# A nanobody against a Pseudoalteromonas DUF3297 protein

The target was a DUF3297 domain-containing protein from Pseudoalteromonas.

Target sequence: MTDKTDLPAIPDHLSINPRSKFYNEEILQHDIGVRFKGKERNDVEEYCISEGWIKTAAPKALDRFGQPMLIKSKGEVEVFFR

Starting nanobody: QVQLVESGGGLVQPGGSLRLSCAASGFTFSKNSMGWYRQAPGKQRELVARFIARYGAVYADSVKGRFTISGDNAKNTVYLQMNSLKPEDTAVYYCNAREREGLTGRGLGSYWGQGTQVTVSS

The predicted pose of the binder on its target:
């Protein structure tokens, strides 16, 4: 874990998808927390703070490629380093 | 109690190969939430290879084309095949697993193994 005083700025938009333009491996190496509507979530795969949403994988619904569907939920997003 | 046990390290000549294994117990992890890091003396721990949820594997630039991560969900195990080893690959290699596959999880279910030494020297 890096010293908190050396942490980069939290990006407005972040995705774990390595093919997304919002993928950022420098940020993803750190331990990140996400609160959605005031409650911590542990299932977030993408967020946007300014637009106010998160995306999570539906565990039992599959898209046309056989992967879990992403569900976009609108609401207040807070992101922090742990 | 969750445990991650690395194995397969050792001393190897430059150009050689090693295969690391990481077996998890006490919790069933998907390979999609497991990965490998390394730490050389005097350096910070760095990502070597890991799965990013269902999106596949990501590799450090320094190992691309030489190392391959793989896994077996039925055995709760991930592997790192290391080919064309170089002296700069010398490090302690650590397995990491998370209970969740998303952006978070390091503080609430991120686990590390004890490490296995890899030494590449003539």
């Amino acid at each position: 874990m890096t010293d908190k005083t050396d942490l980069p700025a939290i990006p407005d938009h972040l995705s774990i998808n390595p093919r997304s333009k919002f993928y950022n491996e420098e940020i993803l190496q750190h331990d990140i927390g996400v609160r959605f509507k005031g409650k911590e979530r542990n299932d977030v795969e993408e967020y946007c703070i300014s637009e106010g949403w998160i995306k999570t994988a539906a565990p039992k619904a599959l898209d046309r490629f056989g992967q879990p569907m992403l569900i976009k939920s609108k609401g207040e997003v807070e992101v922090f380093f742990r | 109690q969750v445990q991650l046990v690395e194995s397969g390290g050792g001393l190897v000549q430059p150009g050689g190969s090693l295969r690391l294994s990481c077996a998890a117990s006490g919790f069933t992890f998907s390979k999609n939430s497991m990965g490998w890091y390394r730490q050389a003396p005097g350096k910070q721990r760095e990502l070597v290879a890991r799965f990013i949820a269902r999106y596949g594997a990501v590799y450090a630039d320094s190992v691309k084309g030489r190392f391959t991560i793989s896994g077996d969900n039925a055995k709760n195990t991930v592997y790192l095949q290391m080919n064309s080893l170089k002296p700069e690959d010398t490090a302690v290699y650590y397995c990491n697993a998370r209970e969740r596959e998303g952006l978070t999880g390091r503080g609430l279910g991120s686990y590390w193994g004890q490490g296995t030494q890899v030494t590449v020297s003539s």

All structures and outcomes described here were predicted by a structural model and, though plausible, have not been verified by measurement.

## The CDR3 and CDR2 loops

Round 1 swapped L to S at position 103, in the nanobody's CDR3 (numbered sequentially along the chain). Should this swap be made, the model predicted, recognition of the target would continue essentially unaltered. Neither version settled into a reliable binding orientation, so the exchange of a greasy side chain for a small polar one could not be traced to any contact. The starting design remained the current lead.

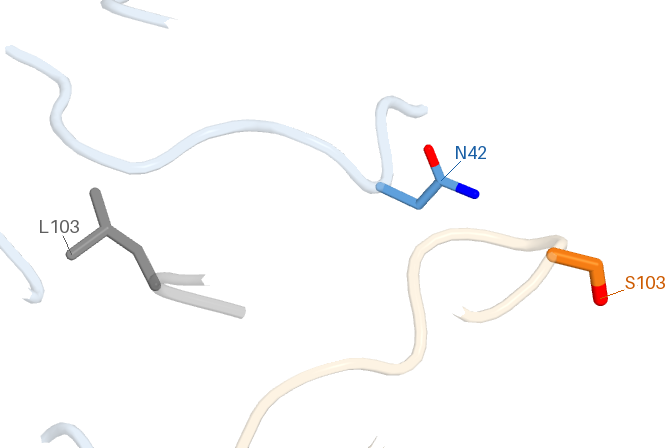
The L to S swap at position 103 near target N42, with the old binder laid onto the new pose, the old side chain in gray, the new in orange and the target's residues in blue. These views use one predicted model apiece and draw its polar contacts as dashes; the text goes by what most predictions agree on, which may be fewer bonds.

Round 2 swapped R to E at position 54, in CDR2. In the prediction, the change seemed to do little or nothing. The nanobody's placement was uncertain with either charge, and the arginine was kept.

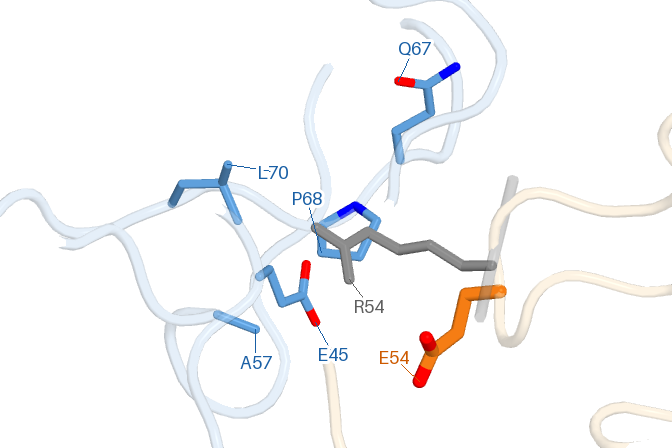
The R to E swap at position 54, with target E45, A57, Q67, P68 and L70.

Round 3 made two CDR3 swaps, G to A at position 105 and G to N at position 107. Set against the current lead, the variant was a stronger predicted binder. A definite complex emerged, in which A105 rested against target D31 while N107 had no consistent partner. Replacing two flexible glycines may have narrowed the loop's range of shapes, though neither swap could be credited alone. Both were carried forward.

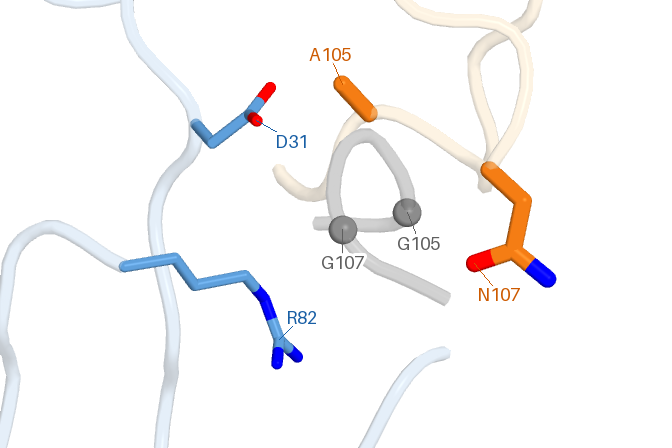
The swaps of G to A at position 105 and G to N at position 107, with target D31 and R82.

Round 4 swapped R to T at position 100 and T to D at position 104. Should both be made, recognition was expected to deteriorate. In the current lead, R100 had hydrogen-bonded to the backbone of target L28, and T104 to that of target I32. The variant could no longer be placed reliably. Threonine lacks arginine's reach, and aspartate cannot donate a hydrogen bond as threonine does, so either swap might have loosened the loop. Neither was kept.

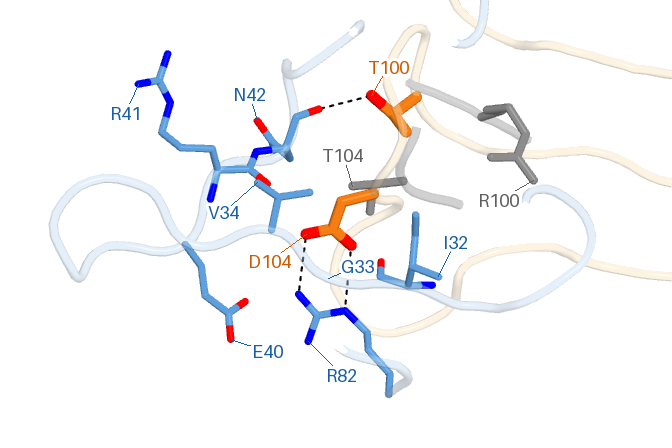
The swaps of T to D at position 104 and R to T at position 100, with target residues including I32, V34, N42 and R82.

Round 5 swapped G to A at position 102 and L to E at position 103. The change seemed to hurt predicted binding and was dropped. G102 had only grazed the target, but L103 had nestled among target L14, S15, I16, V44, E45, E46 and Y47, forming a main-chain hydrogen bond with V44. The variant had no well-defined binding mode. A carboxylate would plausibly be unwelcome in this hydrophobic patch bordered by acids, although the alanine might also have contributed.

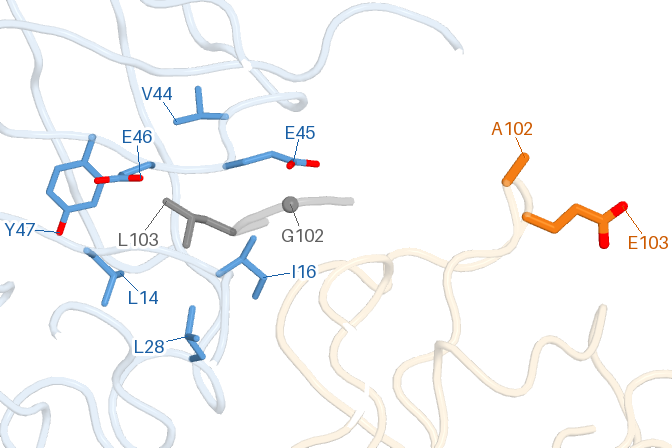
The swaps of L to E at position 103 and G to A at position 102, laid onto the earlier design's pose, with target residues including L14, I16, V44 and Y47.

Round 6 swapped L to H at position 103 alone. Compared with the current lead, the variant was a weaker predicted binder. The leucine's packing again gave way to an uncertain placement, this time with no second swap involved. The result suggested that the patch preferred an aliphatic side chain to a polar ring, and the leucine stayed.

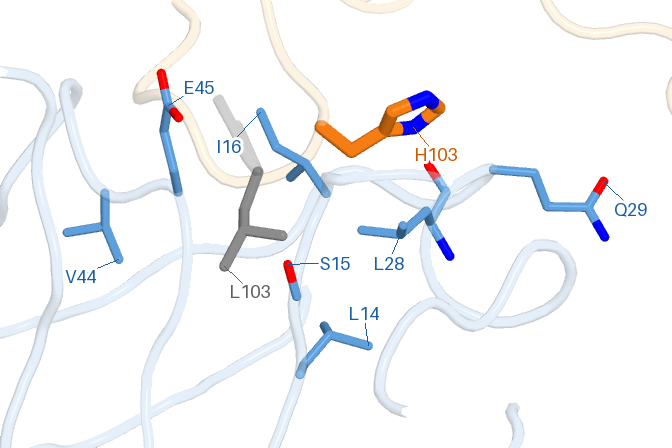
The L to H swap at position 103, with target residues including L14, I16, L28 and V44.

## CDR2 and the surface around target P18

Round 7 swapped I to V at position 52. Should this swap be made, the model indicated, recognition would improve. The isoleucine had lain against target I16, P18 and Y23, whereas the valine kept I16 and P18. Elsewhere, the nanobody's R98 lost its hydrogen bond to the backbone of target L28. These losses did not explain the gain, though a shorter side chain may have let CDR2 sit more comfortably. V52 joined the current lead.

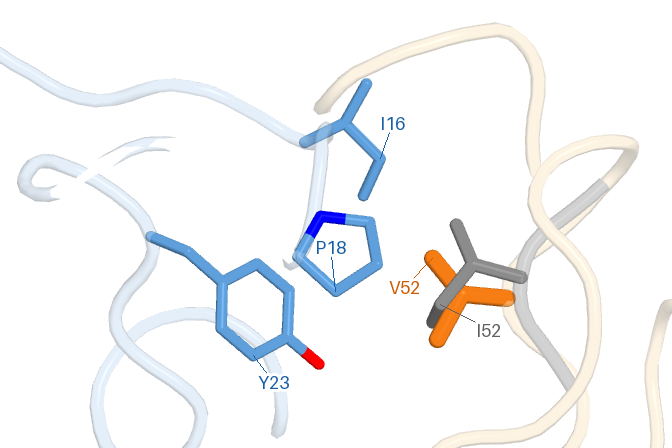
The I to V swap at position 52, with target I16, P18 and Y23.

Round 8 swapped Y to S at position 55. The change seemed to hurt badly in the prediction. The tyrosine had covered target I16, N17, P18 and Q67 and hydrogen-bonded to target E45, while the serine variant found no dependable orientation. Serine has a hydroxyl too, but probably lacked both the surface to cover those residues and the length to reach the glutamate. Y55 was retained.

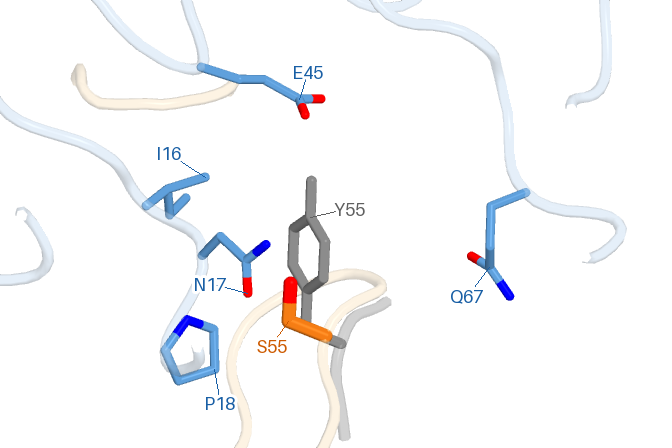
The Y to S swap at position 55, with target I16, N17, P18, E45 and Q67.

## The hydrophobic patch and its flanks

Round 9 swapped L to A at position 103 and A to L at position 105. Set against the current lead, the variant was computed to be a stronger binder, and its pose shifted. A103 now only brushed target I16 and E45. Position 105, formerly in faint contact with target D31, took over the patch: its leucine packed against target L14, I16, I32, V44, E45 and Y47 and formed main-chain hydrogen bonds with I32 and V44.

The neighbouring residues gained partners too, T104 meeting target D43 and R106 forming a salt bridge with target D31. Presenting leucine from two positions further along apparently let the loop fill the same patch while engaging more of its border. The swaps were carried forward together.

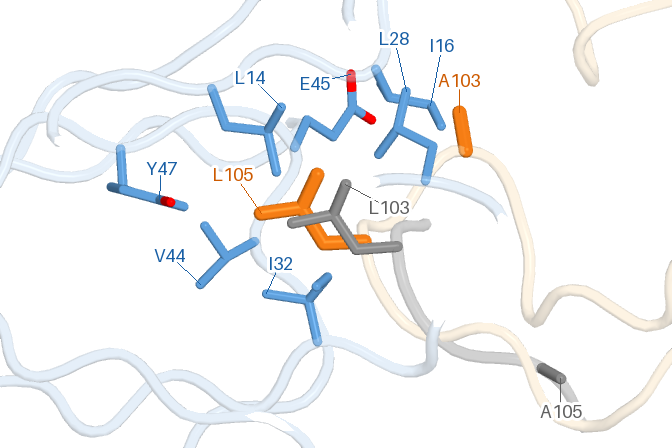
The swaps of A to L at position 105 and L to A at position 103, with the old binder laid onto the new pose and target residues including L14, I16, I32, V44 and Y47.

Round 10 swapped R to Y at position 50 and R to K at position 54. Were both made, recognition was predicted to deteriorate. R50 had skimmed target Y23 and E25, and the tyrosine found no lasting partner. K54 preserved the salt bridge to target E45 and the contact with P68, but lost the arginine's hydrogen bond and packing with Q67. In addition, V52 parted from target I16, and L105 from target I32. Arginine's broad head may serve two polar partners better than lysine's amine, but the swaps' effects could not be separated. Both were discarded.

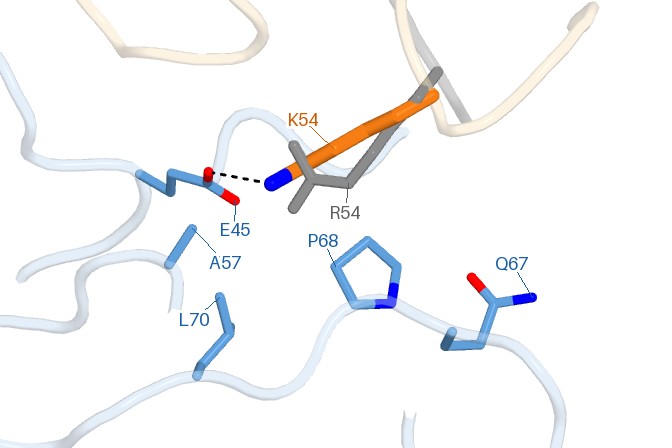
The R to K swap at position 54, with target E45, A57, Q67, P68 and L70.

Round 11 swapped R to F at position 100 and A to H at position 103. The change seemed to hurt modelled binding and was not kept. R100 had leaned on target I16 and hydrogen-bonded to the backbone of target L28, whereas the phenylalanine made no stable contact. H103 touched the target as lightly as the alanine had, and V52 again lost target I16. The missing hydrogen-bond donor at position 100 was a plausible cause, though the histidine could not be excluded.

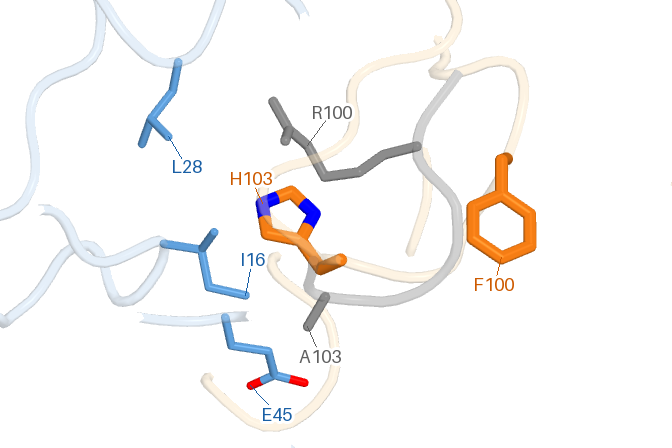
The swaps of A to H at position 103 and R to F at position 100, with target I16, L28 and E45.

Round 12 swapped S to D at position 110. Against the current lead, the variant was a far stronger predicted binder. The serine had made no regular contact, and the aspartate merely grazed target Q29. Meanwhile, L105 lost its main-chain hydrogen bond with target I32, and N107 lost one to the backbone of target L28. The contacts did not account for so large a gain, although the added negative charge might have steadied the arginine-rich CDR3. D110 entered the current lead.

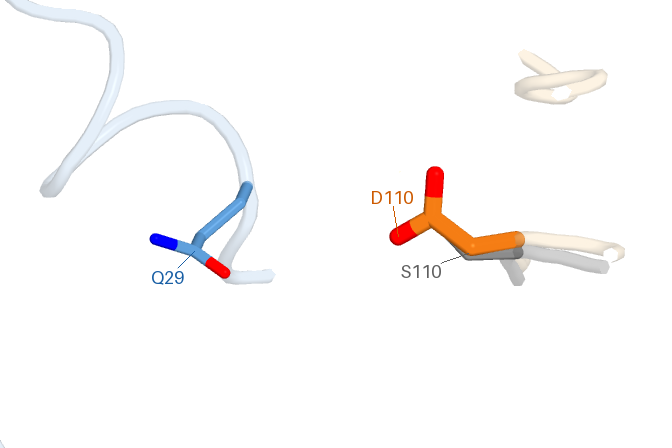
The S to D swap at position 110, with target Q29.

Round 13 swapped R to Y at position 50 and Y to F at position 55. Should both be made, recognition was expected to deteriorate sharply. Y50 again gave up the arginine's light contact with target Y23 and E25. F55 kept the packing against target I16, N17 and P18 and the hydrogen bond from its backbone to R19, but had no hydroxyl to offer E45. That bond may have mattered greatly, since the setback exceeded that of round 10, which also included Y50. Neither swap was tested alone, however, and neither was kept.

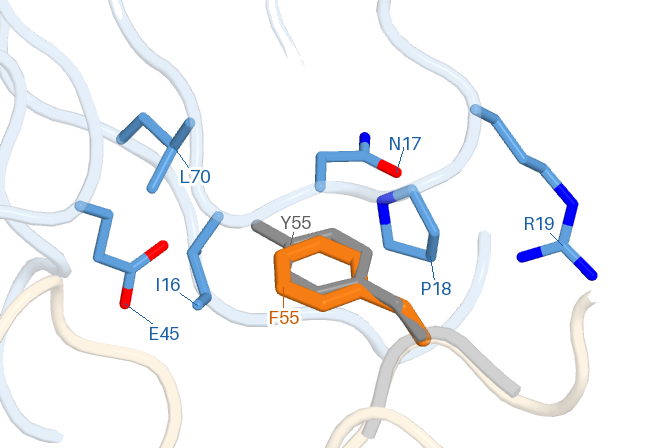
The Y to F swap at position 55, with target residues including I16, N17, P18, R19 and E45.

Round 14 swapped L to G at position 105. The change seemed to hurt predicted binding severely. The leucine's packing in the patch and its main-chain bond with target V44 disappeared, and the glycine backbone bonded instead to target N42 and R82. V52 and R100 also lost contact with target I16, and T104 with target D43. New hydrogen bonds from R100 and A103 to the target's backbone apparently could not repay the lost hydrophobic burial. L105 stayed.

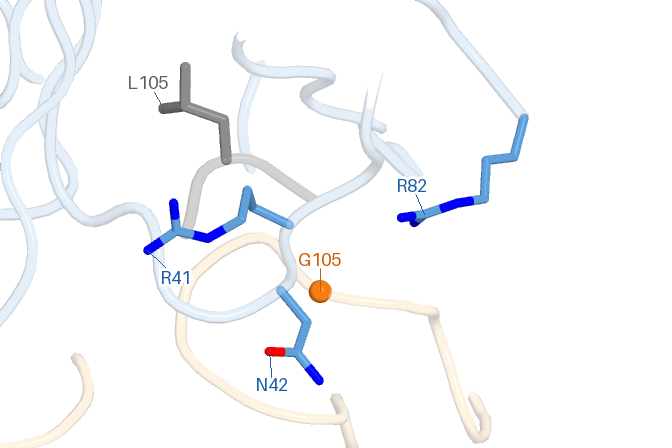
The L to G swap at position 105, with the old binder laid onto the new pose and target R41, N42 and R82.

Round 15 combined A to I at position 103 with L to G at position 105. Set against the current lead, the variant was a far weaker predicted binder. The pose shifted so that I103 occupied the patch and took over the main-chain bond with target V44, leaving G105 just within reach of target N42. T104 traded target D43 for V34, and R106 lost its hold on target N42. Filling the patch was apparently not sufficient: the side chain's shape and the loop's register probably mattered too. Both swaps were dropped.

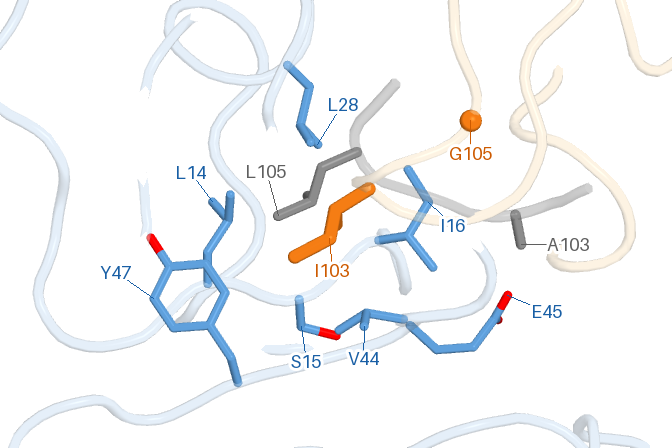
The swaps of L to G at position 105 and A to I at position 103, with the old binder laid onto the new pose and target residues including L14, I16, L28, V44 and Y47.

## The rim of the interface

Round 16 swapped V to M at position 58, in CDR2. Should this swap be made, predicted recognition would continue much as before. The methionine kept the valine's contact with target P18 and extended to Y23. L105 also gained target S15, and N107 recovered its bond to the backbone of target L28. These extra contacts brought no clear benefit, perhaps because ordering a flexible methionine has its own cost. The current lead kept valine.

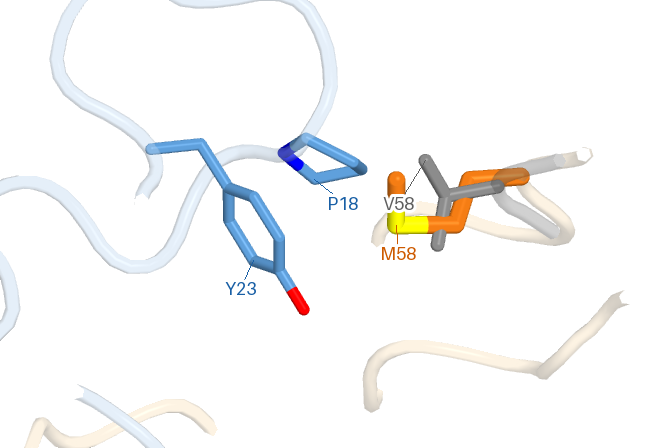
The V to M swap at position 58, with target P18 and Y23.

Round 17 swapped R to N at position 106. In the model, the change seemed to hurt. The arginine had stretched along target D31, N42 and R82, forming a salt bridge with D31 and a hydrogen bond with N42. The asparagine kept only the packing against N42. The lost interactions apparently outweighed any relief from removing a positive charge beside target R82, and R106 was retained.

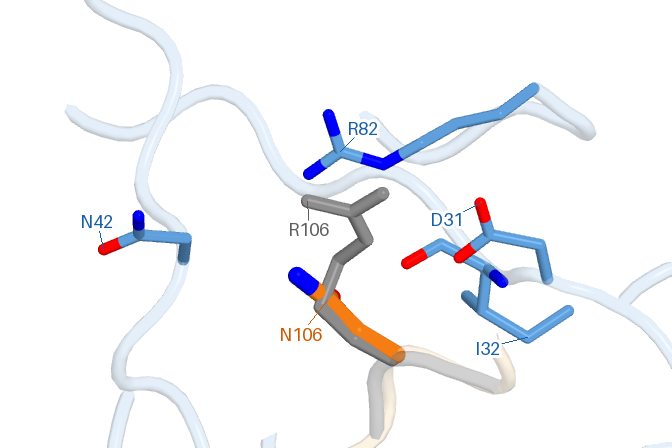
The R to N swap at position 106, with target D31, I32, N42 and R82.

Round 18 swapped R to N at position 98 and A to G at position 103. Compared with the current lead, the variant was computed to be a far weaker binder. R98 had formed a salt bridge with target E25 and rested on Q29, whereas N98 only hydrogen-bonded to Q29. New bonds also ran from framework Y37 to target Q29 and from N107 to the backbone of target L28, while G103 kept the alanine's faint contacts. The lost charge pair, a floppier loop, or both could have been responsible. Neither swap was adopted.

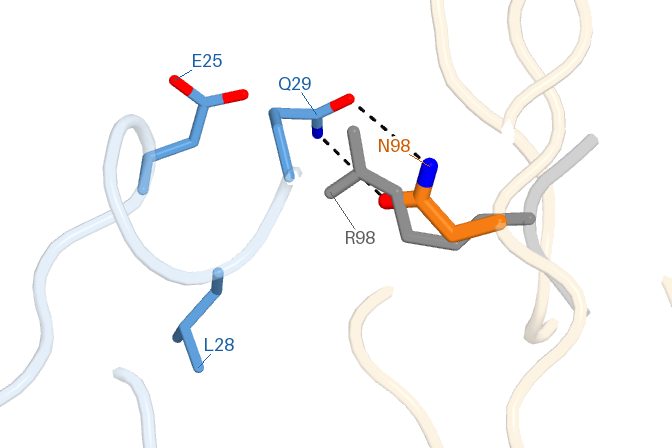
The R to N swap at position 98, with target E25, L28 and Q29.

## The whole interface

The best design overall was the one from round 12. It differed from the start by I to V at position 52, L to A at 103, G to L at 105, G to N at 107 and S to D at 110. It was predicted to bind far better than the starting nanobody, through a confidently modelled interface.

Final nanobody: QVQLVESGGGLVQPGGSLRLSCAASGFTFSKNSMGWYRQAPGKQRELVARFVARYGAVYADSVKGRFTISGDNAKNTVYLQMNSLKPEDTAVYYCNAREREGATLRNLGDYWGQGTQVTVSS

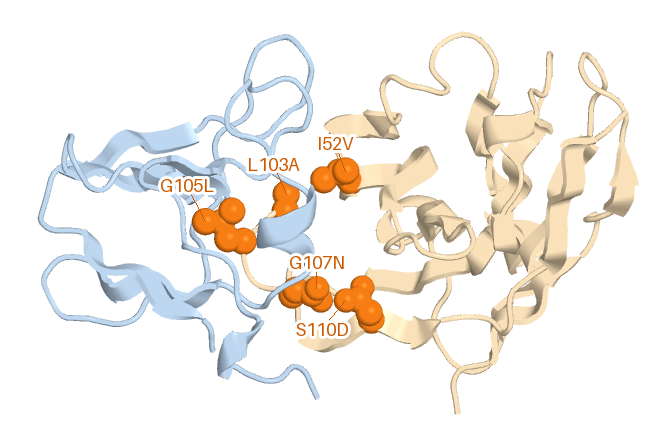
The whole final complex, with the target in pale blue, the nanobody in pale orange and the side chains that differ from the start as orange spheres.

The predictions favored a binder with two anchors. One was a leucine at position 105, seated among target L14, I16, I32, V44 and Y47, with its backbone bonded to V44 and an alanine nearby at position 103. The other was a tyrosine at position 55, its ring against target I16, N17 and P18 and its hydroxyl reaching E45. Beside it, valine was preferred to isoleucine at position 52, while position 58 accepted valine or methionine.

Around these anchors, the favored designs kept arginines facing the target's acids, with R54 at E45, R98 at E25 and R106 at D31, while R100 reached the backbone of target L28. Of these, only R106 was tested alone in a defined complex. Asparagine at position 107 ended up hydrogen-bonded to target Q29 and D31, and aspartate at position 110 was strongly favored despite scant contact.

The predictions argued against leaving the hydrophobic patch empty, offering it a polar or charged side chain, shrinking Y55, or trading the salt-bridging arginines for short neutral residues. Extra contacts elsewhere did not make up for such losses.